User: The target is pyrroloquinoline quinone biosynthesis protein D from Oceanospirillales, possibly just one domain of it, and the binder is a 114-residue nanobody. Numbering runs straight along each chain.

Target sequence: MITAMPGLMPVLNADCKLYFDGQHDRWVLKGPQQLIFPDRLTLITLQACDGSCSGAQIARSLASFSDLKNITEYDVLDVLEEFERRGFISVLNA

Starting nanobody: QVQLVESGGGLVQAGGSLRLSCAASGSITFIIRMGWYRQAPGKQRELVAAIFGKNRINYADSVKGRFTLSRDNAKNTVYLQMNSLKPEDTAVYYCNVEAEGQYWGQGTQVTVSS

Folding the sequences together gives this model.
């Protein structure tokens, strides 16, 4: 997967906001054209996308979370690839 | 296993300031998010402020401009500077950390008298 290549660092795009909506008690991903209500795996994957870690590092770290049962590194990489394809994250060269 | 140590609560008059701190320790390999929730008597717990990524910070609307969240990555510690406190800010404040699970502090009481 392209998002897992060494030296490629996912980052949440500057025109996207990930914020907490207190009125509805939920996290929101706001893009230029759409709103998404991420599930927990998606939320924490995107929160890790700050350009400082490779997709592989993010995937390895999140797959080791004790309360994410049945989640593999491939599940995390799939989130990264989907959200890069949908224009919410970019992958930077180190 | 992550342990959270909260400090900085107390009693203060309206218009005053307090600074909360929360230090995360233990087997910490990857912290996703750190922040503060609060719960007043008879109300649901609400997010006050959270920091994730490279200084992305989300504040509740009721505290914007008055509260400042900051982070010391070397100490795995977040600080909540609370200025211009109002009686409505009276609550138990809980540190919340998303790391190798969700972790909650024991809570620290903040009481703002009129």
């Amino acid at each position: 997967m392209i998002t897992a290549m060494p030296g490629l660092m996912p980052v949440l795009n500057a025109d996207c906001k990930l914020y907490f909506d207190g009125q509805h008690d939920r996290w929101v991903l706001k893009g230029p054209q759409q709103l998404i209500f991420p599930d927990r795996l998606t939320l924490i994957t995107l929160q890790a996308c700050d350009g400082s870690c490779s997709g592989a590092q993010i995937a390895r770290s999140l797959a080791s979370f004790s309360d994410l049962k049945n989640i593999t590194e491939y599940d995390v990489l799939d989130v990264l690839e989907e959200f890069e394809r949908r224009g919410f994250i970019s992958v930077l060269n180190a | 296993q992550v342990q959270l140590v909260e400090s900085g609560g107390g009693l203060v008059q309206a218009g005053g300031s307090l600074r909360l701190s929360c230090a995360a320790s233990g087997s910490i390999t990857f912290i996703i998010r750190m922040g503060w929730y609060r719960q007043a008597p008879g109300k649901q717990r609400e997010l006050v402020a959270a920091i994730f990524g490279k200084n992305r910070i989300n504040y509740a609307d009721s505290v914007k401009g008055r509260f400042t969240l900051s982070r010391d990555n070397a100490k795995n510690t977040v600080y909540l500077q609370m200025n211009s406190l109002k009686p409505e800010d009276t609550a138990v404040y809980y540190c919340n950390v998303e790391a190798e699970g969700q972790y909650w502090g024991q809570g620290t009481q903040v009481t703002v008298s009129s």

How does the starting design sit?

Expert: All three CDR loops touch the target. In CDR1, Phe30 packs against the target's Ala48, Cys53, Ser61 and Leu62, Ile32 lies on Ile44, Leu62 and Phe65, and Arg33 stacks on Trp27 and hydrogen-bonds to Gln47. In CDR2, Phe52 covers Leu18, Trp27 and Gln47, while Arg56 and Asn58 reach Leu12 and Phe20. In CDR3, Glu98 forms a salt bridge with Arg40 but sits near the acidic Asp67, and Glu100 meets Phe65 and Ser66. Leu47, from the framework, adds a contact with Phe20. Every statement about binding here, outcomes included, comes from computed structures, not from measurements.

User: Take the starting design as the baseline. In the first trial, does the Asn58Val variant retain less affinity for the target than that?

Expert: Asn58, in CDR2, packs on the target's Tyr19 and Phe20, and its side chain hydrogen-bonds to the backbone of Phe20. No, the variant is predicted to hold more, a plain improvement, so Val58 is carried into the baseline. Val58 gives up those contacts and packs on Trp27 instead. Elsewhere, the backbone of Gln102 gains a hydrogen bond to Asp67, and Glu98 no longer crowds that acid. A likely reason is that a nonpolar side chain suits the broad, greasy face of Trp27.

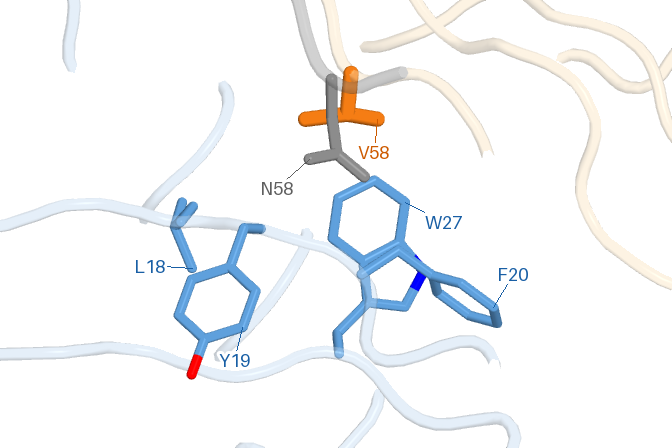
Asn58Val near the target's Leu18, Tyr19, Phe20 and Trp27, with the old side chain gray, the new one orange and the target residues blue. These views use one predicted model apiece and draw its polar contacts as dashes; the discussion ignores those that don't recur across predictions.

User: Next trial: Ile32Pro together with Gln102Asp. Could I order that without worrying about losing binding?

Expert: Ile32 is buried against the target's Ile44, Gln47, Leu62 and Phe65, and Gln102, in CDR3, hydrogen-bonds through its backbone to Asp67. No, binding is expected to drop, and by a lot; the baseline stays put. Neither new residue is placed with any confidence. Asp102 would bring a negative charge near the target's own Asp67, which may contribute, but the trial can't separate that from the loss of Ile32.

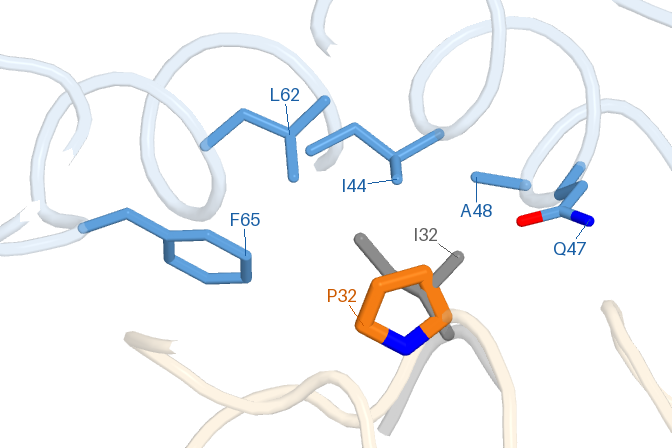
Ile32Pro beside the target's Ile44, Gln47, Ala48, Leu62 and Phe65.

User: Tell me what Arg33Val with Gly101Asn does to affinity for the target.

Expert: In the baseline, Arg33 packs on the target's Trp27 and hydrogen-bonds to Gln47, while Gly101, in CDR3, makes only slight contact with Arg40, Phe65, Ser66 and Asp67. The pair lowers predicted affinity severely, and the baseline is unchanged. No reliable placement emerges for the variant. Valine has no polar group to offer Gln47, a plausible part of the problem, though Asn101 may share the blame.

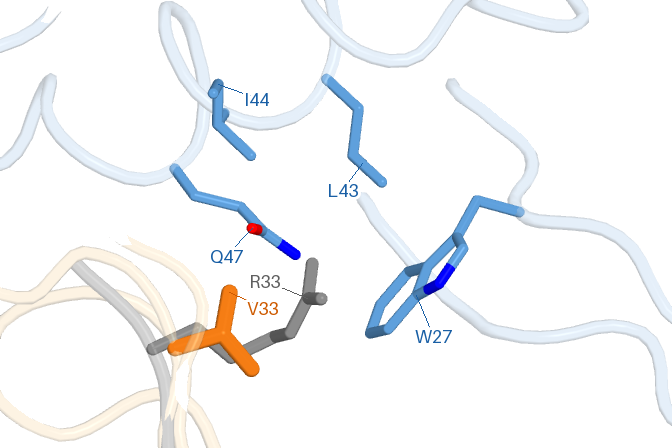
Arg33Val laid onto the baseline's pose, near the target's Trp27, Leu43, Ile44 and Gln47.

User: Is binding enhanced by Arg33Ile plus Glu100Arg?

Expert: Arg33 has the contacts just described, and Glu100, in CDR3, shares a backbone-to-backbone hydrogen bond with the target's Ser66. No, predicted binding is greatly diminished, so neither substitution is kept. The nanobody takes a different pose: Ile33 now packs on Leu43 and Ile44, and Arg100 only grazes Arg40. Two positive charges meeting there would repel, which may be part of the reason, but the trial doesn't separate the two changes.

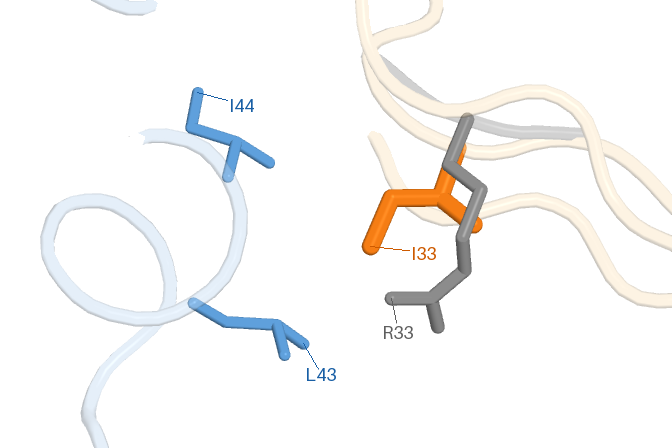
Arg33Ile in its new pose beside the target's Leu43 and Ile44, with the old binder laid over it.

User: How's binding affected by Ala50Phe and Gly53Tyr together?

Expert: Both positions are in CDR2 and touch the target lightly: Ala50 at Trp27, Gly53 at Gln47 and Asp50. Negatively, and strongly so, by the prediction; the baseline stands. The modelled complex doesn't settle into a dependable arrangement. Each substitution puts a large ring where a very small residue sat close to the target, so crowding is a reasonable guess, with no way to say which ring matters more.

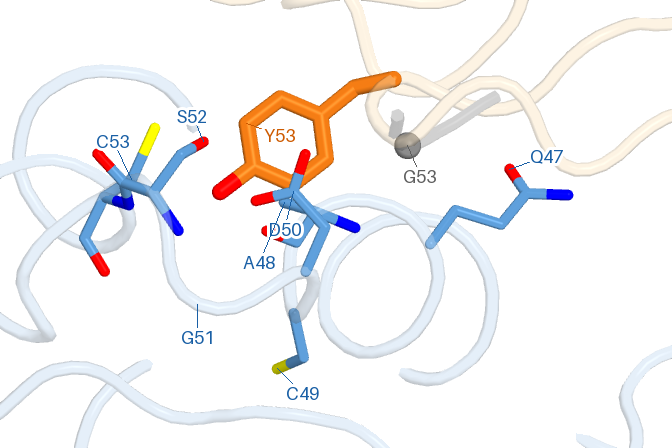
Gly53Tyr laid onto the baseline's pose, near the target's Gln47, Ala48, Cys49, Asp50, Gly51, Ser52 and Cys53.

User: Now Arg33Phe alone. Is it an upgrade over the baseline for binding?

Expert: Here only the Arg33 contacts with Trp27 and Gln47 are at stake. No, it's predicted to be a large downgrade, and Arg33 stays. The position of Phe33 can't be trusted in this model. Phenylalanine could stack on Trp27 but can't hydrogen-bond to Gln47 through its side chain, which may be what costs it in this setting.

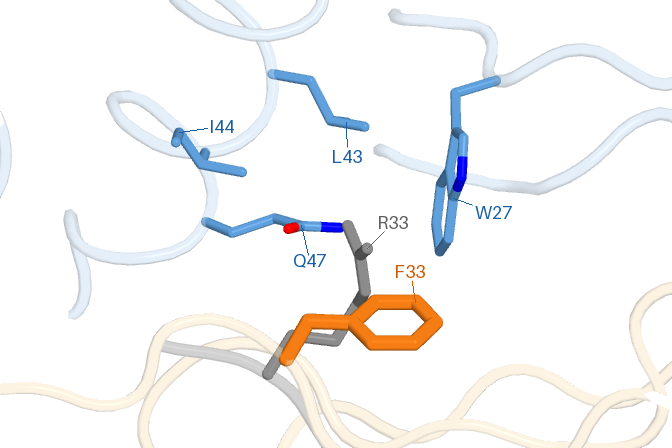
Arg33Phe laid onto the baseline's pose, near the target's Trp27, Leu43, Ile44 and Gln47.

User: Does the Arg56Leu variant retain less affinity than the baseline?

Expert: Arg56, in CDR2, packs on the target's Leu12. Yes, it is predicted to retain far less, so Arg56 remains. The model gives no firm position for Leu56. Leucine should be greasy enough to meet Leu12, so the listed contacts don't explain so steep a fall.

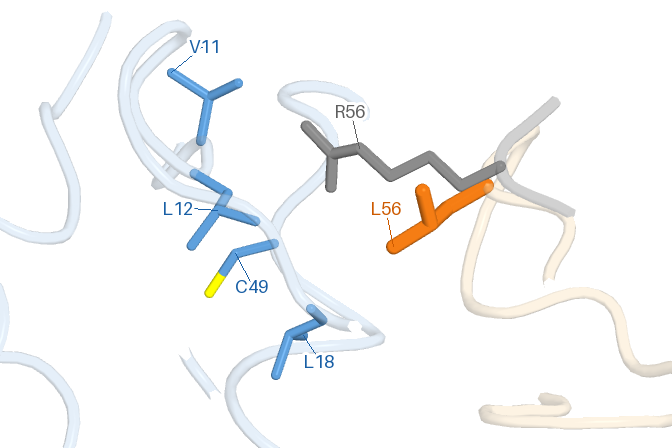
Arg56Leu laid onto the baseline's pose, near the target's Val11, Leu12, Leu18 and Cys49.

User: Can I order Lys54Thr with Glu100Asp and expect binding to survive?

Expert: Lys54, in CDR2, packs on the target's Asp50 and hydrogen-bonds to it through its backbone; Glu100 has its backbone pairing with Ser66. No, binding likely drops, with a large predicted loss, and both original residues stay. The variant's contacts can't be read with confidence. Threonine removes a positive charge from beside Asp50, a likely cost, while aspartate keeps glutamate's charge on a shorter side chain. The two effects aren't separated.

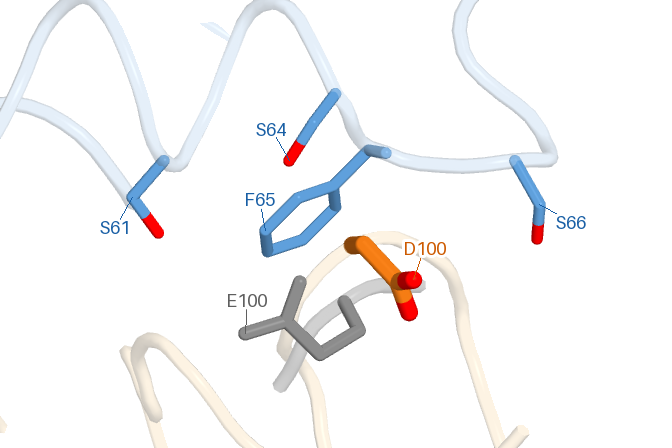
Glu100Asp laid onto the baseline's pose, near the target's Ser61, Ser64, Phe65 and Ser66.

User: Tell me what Arg33Ala does to affinity.

Expert: It removes the side chain that packs on Trp27 and hydrogen-bonds to Gln47. The substitution lowers predicted affinity sharply and isn't adopted. No trustworthy pose comes out for Ala33. Alanine is probably too small to cover Trp27, and it has nothing polar to offer Gln47.

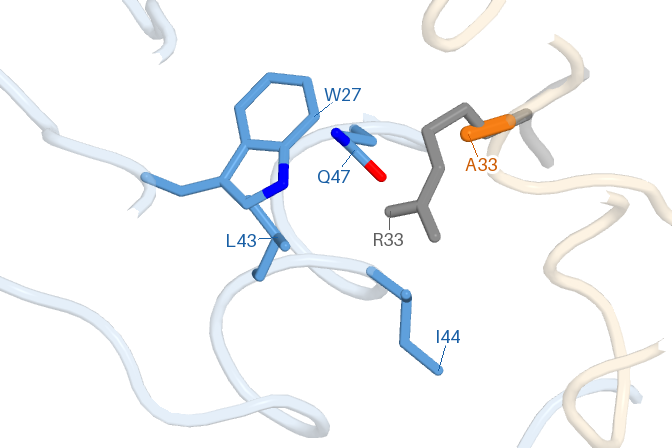
Arg33Ala laid onto the baseline's pose, near the target's Trp27, Leu43, Ile44 and Gln47.

User: Is binding enhanced by Phe52Met combined with Gly101Arg?

Expert: Phe52, in CDR2, packs on the target's Leu18, Trp27 and Gln47, and Gly101 lightly touches Arg40, Phe65, Ser66 and Asp67. No, it is predicted to be much diminished, and the baseline doesn't move. Neither new side chain has a clear location. Arg101 adds bulk where glycine sat close to the target, one possible cause, but nothing here tells its effect from that of Met52.

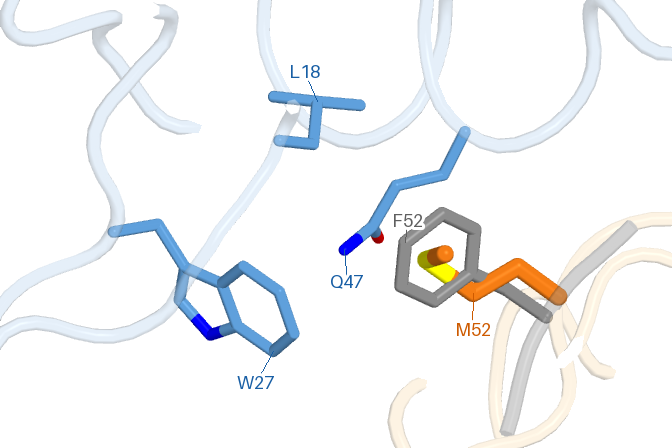
Phe52Met near the target's Leu18, Trp27 and Gln47.

User: How's binding affected by Phe30Pro with Arg56Lys?

Expert: Phe30 packs on the target's Ala48, Cys53 and Ser61, and Arg56 on Leu12. Negatively, with a big predicted loss, so both stay as they were. The variant's interface is left unresolved. Proline lacks the aromatic ring that covers those three residues, which may matter; lysine at least keeps the positive charge. The trial can't divide the damage between them.

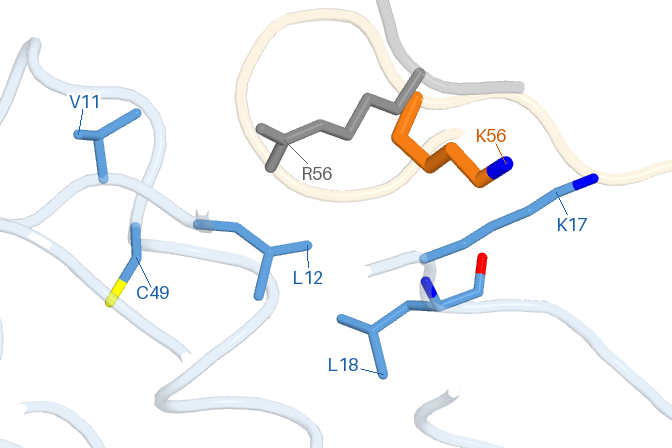
Arg56Lys laid onto the baseline's pose, near the target's Val11, Leu12, Lys17, Leu18 and Cys49.

User: Is Arg33Leu plus Gly53Ile an upgrade?

Expert: The old residues are Arg33, on Trp27 and Gln47, and Gly53, lightly against Gln47 and Asp50. No, it's a steep downgrade by prediction, and neither is kept. The pose shifts. Leu33 just brushes Trp27 and Leu43, while Ile53 packs on Leu62 and Phe65. Phe30 leaves Ala48, Cys53 and Ser61 for Phe65 and Asp67, and Tyr37 picks up Phe20. Those new greasy contacts apparently don't repay what Arg33 and Phe30 give up.

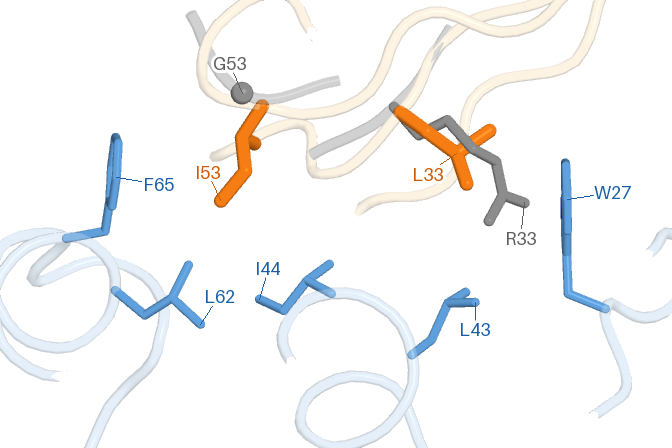
Arg33Leu and Gly53Ile in their shifted pose near the target's Trp27, Leu43, Ile44, Leu62 and Phe65, with the old binder laid over it.

User: Does Arg33Tyr retain less affinity than the baseline?

Expert: The same Trp27 packing and Gln47 hydrogen bond are in play. Yes, it is predicted to retain much less, and Arg33 stays. Tyr33 has no dependable placement. Tyrosine offers both a ring for Trp27 and a polar group for Gln47, so the contacts don't explain this failure.

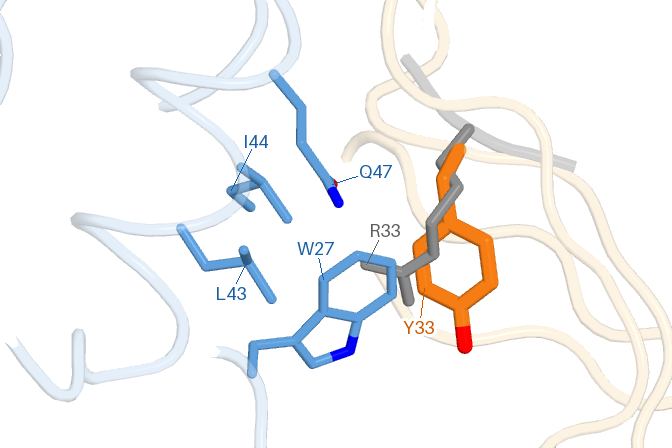
Arg33Tyr laid onto the baseline's pose, near the target's Trp27, Leu43, Ile44 and Gln47.

User: Can I order Ile32Phe with Glu100Asp without losing binding?

Expert: Ile32 packs on the target's Ile44, Gln47, Leu62 and Phe65, and Glu100 pairs backbone to backbone with Ser66. No, a large drop is expected, and the baseline holds. The model doesn't commit to a position for either residue. Phenylalanine is greasy like isoleucine but bulkier, so it may not fit the same space, though Asp100 could also be involved.

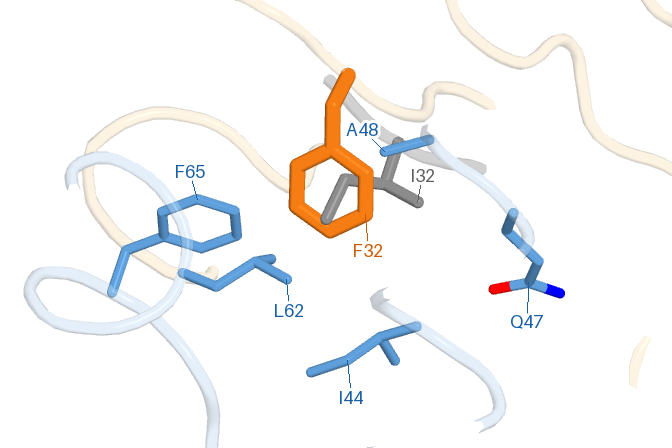
Ile32Phe near the target's Ile44, Gln47, Ala48, Leu62 and Phe65.

User: Tell me what Arg33Phe and Phe52Met do together.

Expert: Arg33 packs on Trp27 and hydrogen-bonds to Gln47; Phe52 covers Leu18, Trp27 and Gln47. Together they raise predicted affinity, a plain gain, and both join Val58 in the baseline. Phe33 and Met52 each pack on Trp27 and Gln47. Tyr37 now packs on Phe20 and hydrogen-bonds to Trp27, and Gln44 reaches Gln23. In exchange, Phe30 loses Ala48, Lys54 loses its packing on Asp50, and Val58 leaves Trp27. Since Phe33 failed beside Phe52, slimmer, more flexible Met52 may make room for its ring. Met52 without Phe33 hasn't been tried by itself, so the credit belongs to the pair.

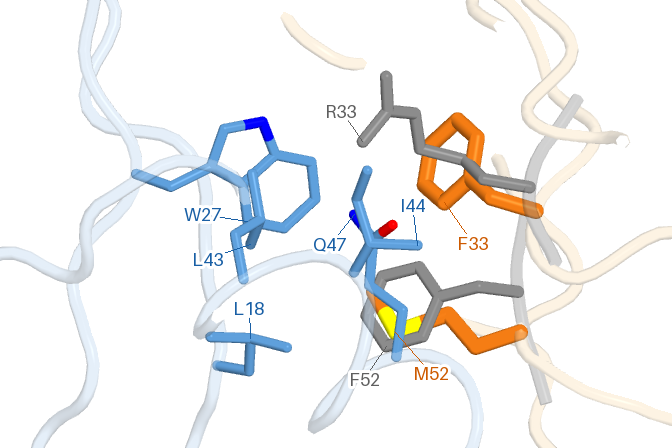
Arg33Phe and Phe52Met near the target's Leu18, Trp27, Leu43, Ile44 and Gln47.

User: On that new baseline, is binding enhanced by Gly53Asp?

Expert: Gly53 shares a backbone-to-backbone hydrogen bond with the target's Gln47. No, predicted binding is heavily diminished, and glycine stays. Asp53 isn't confidently positioned. It would put a negative charge close to the target's Asp50, so repulsion is a fair suspicion.

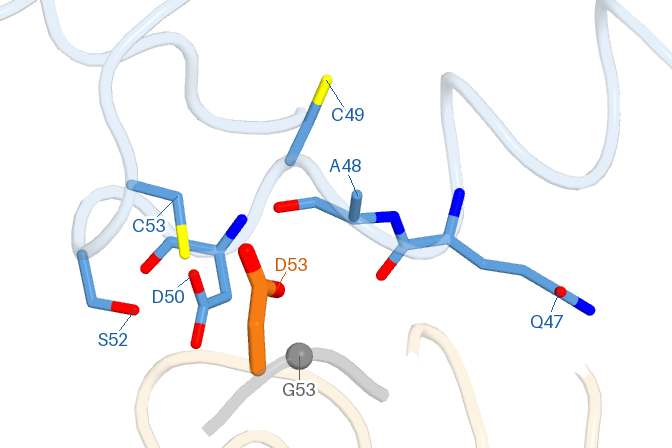
Gly53Asp laid onto the baseline's pose, near the target's Gln47, Ala48, Cys49, Asp50, Ser52 and Cys53.

User: Which design is best overall, then?

Expert: The one carrying Asn58Val, Arg33Phe and Phe52Met. It is predicted to be far better than the start, with moderate confidence in its interface.

Final nanobody: QVQLVESGGGLVQAGGSLRLSCAASGSITFIIFMGWYRQAPGKQRELVAAIMGKNRIVYADSVKGRFTLSRDNAKNTVYLQMNSLKPEDTAVYYCNVEAEGQYWGQGTQVTVSS

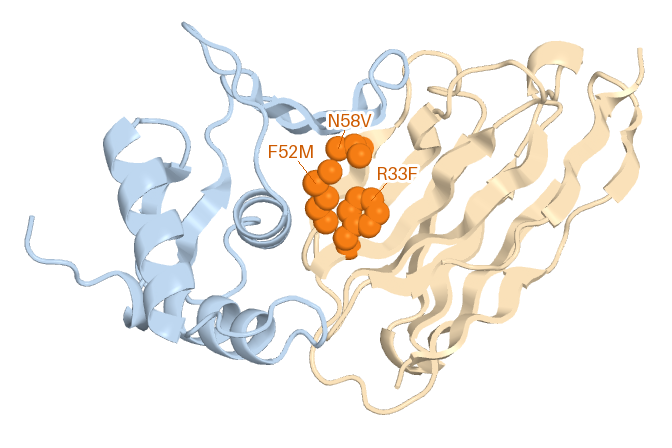
The whole final complex, with the target pale blue, the binder pale orange and the side chains that differ from the start shown as orange spheres.

User: What does this target want from a binder?

Expert: The predictions favor greasy cover over Trp27 and Gln47, supplied here by Phe33 and Met52 as a pair. With Phe52 in place, every replacement tried for Arg33 failed, so the two positions should be chosen together. At position 58, valine is favored over asparagine, although its contact with Trp27 is gone in the final model.

Around that center, keep Ile32 against Ile44, Leu62 and Phe65, and an aromatic Phe30 near Cys53 and Ser61. Their replacements failed only in company, so that advice is tentative. Keep Arg56 by Leu12: leucine failed alone, and lysine failed alongside Phe30Pro. Tyr37 and Leu47 cover Phe20.

Charge should complement the target: Glu98 faces Arg40, and framework Arg45 faces Asp25. Lys54 and Glu100 are best left alone, though their substitutions were never isolated. Keep Gly53 small and uncharged; aspartate failed there alone, and tyrosine and isoleucine failed in pairs. Finally, be wary of adding acid near Asp50 or Asp67, or bulk at Ala50 and Gly101, where the evidence again comes only from combined changes.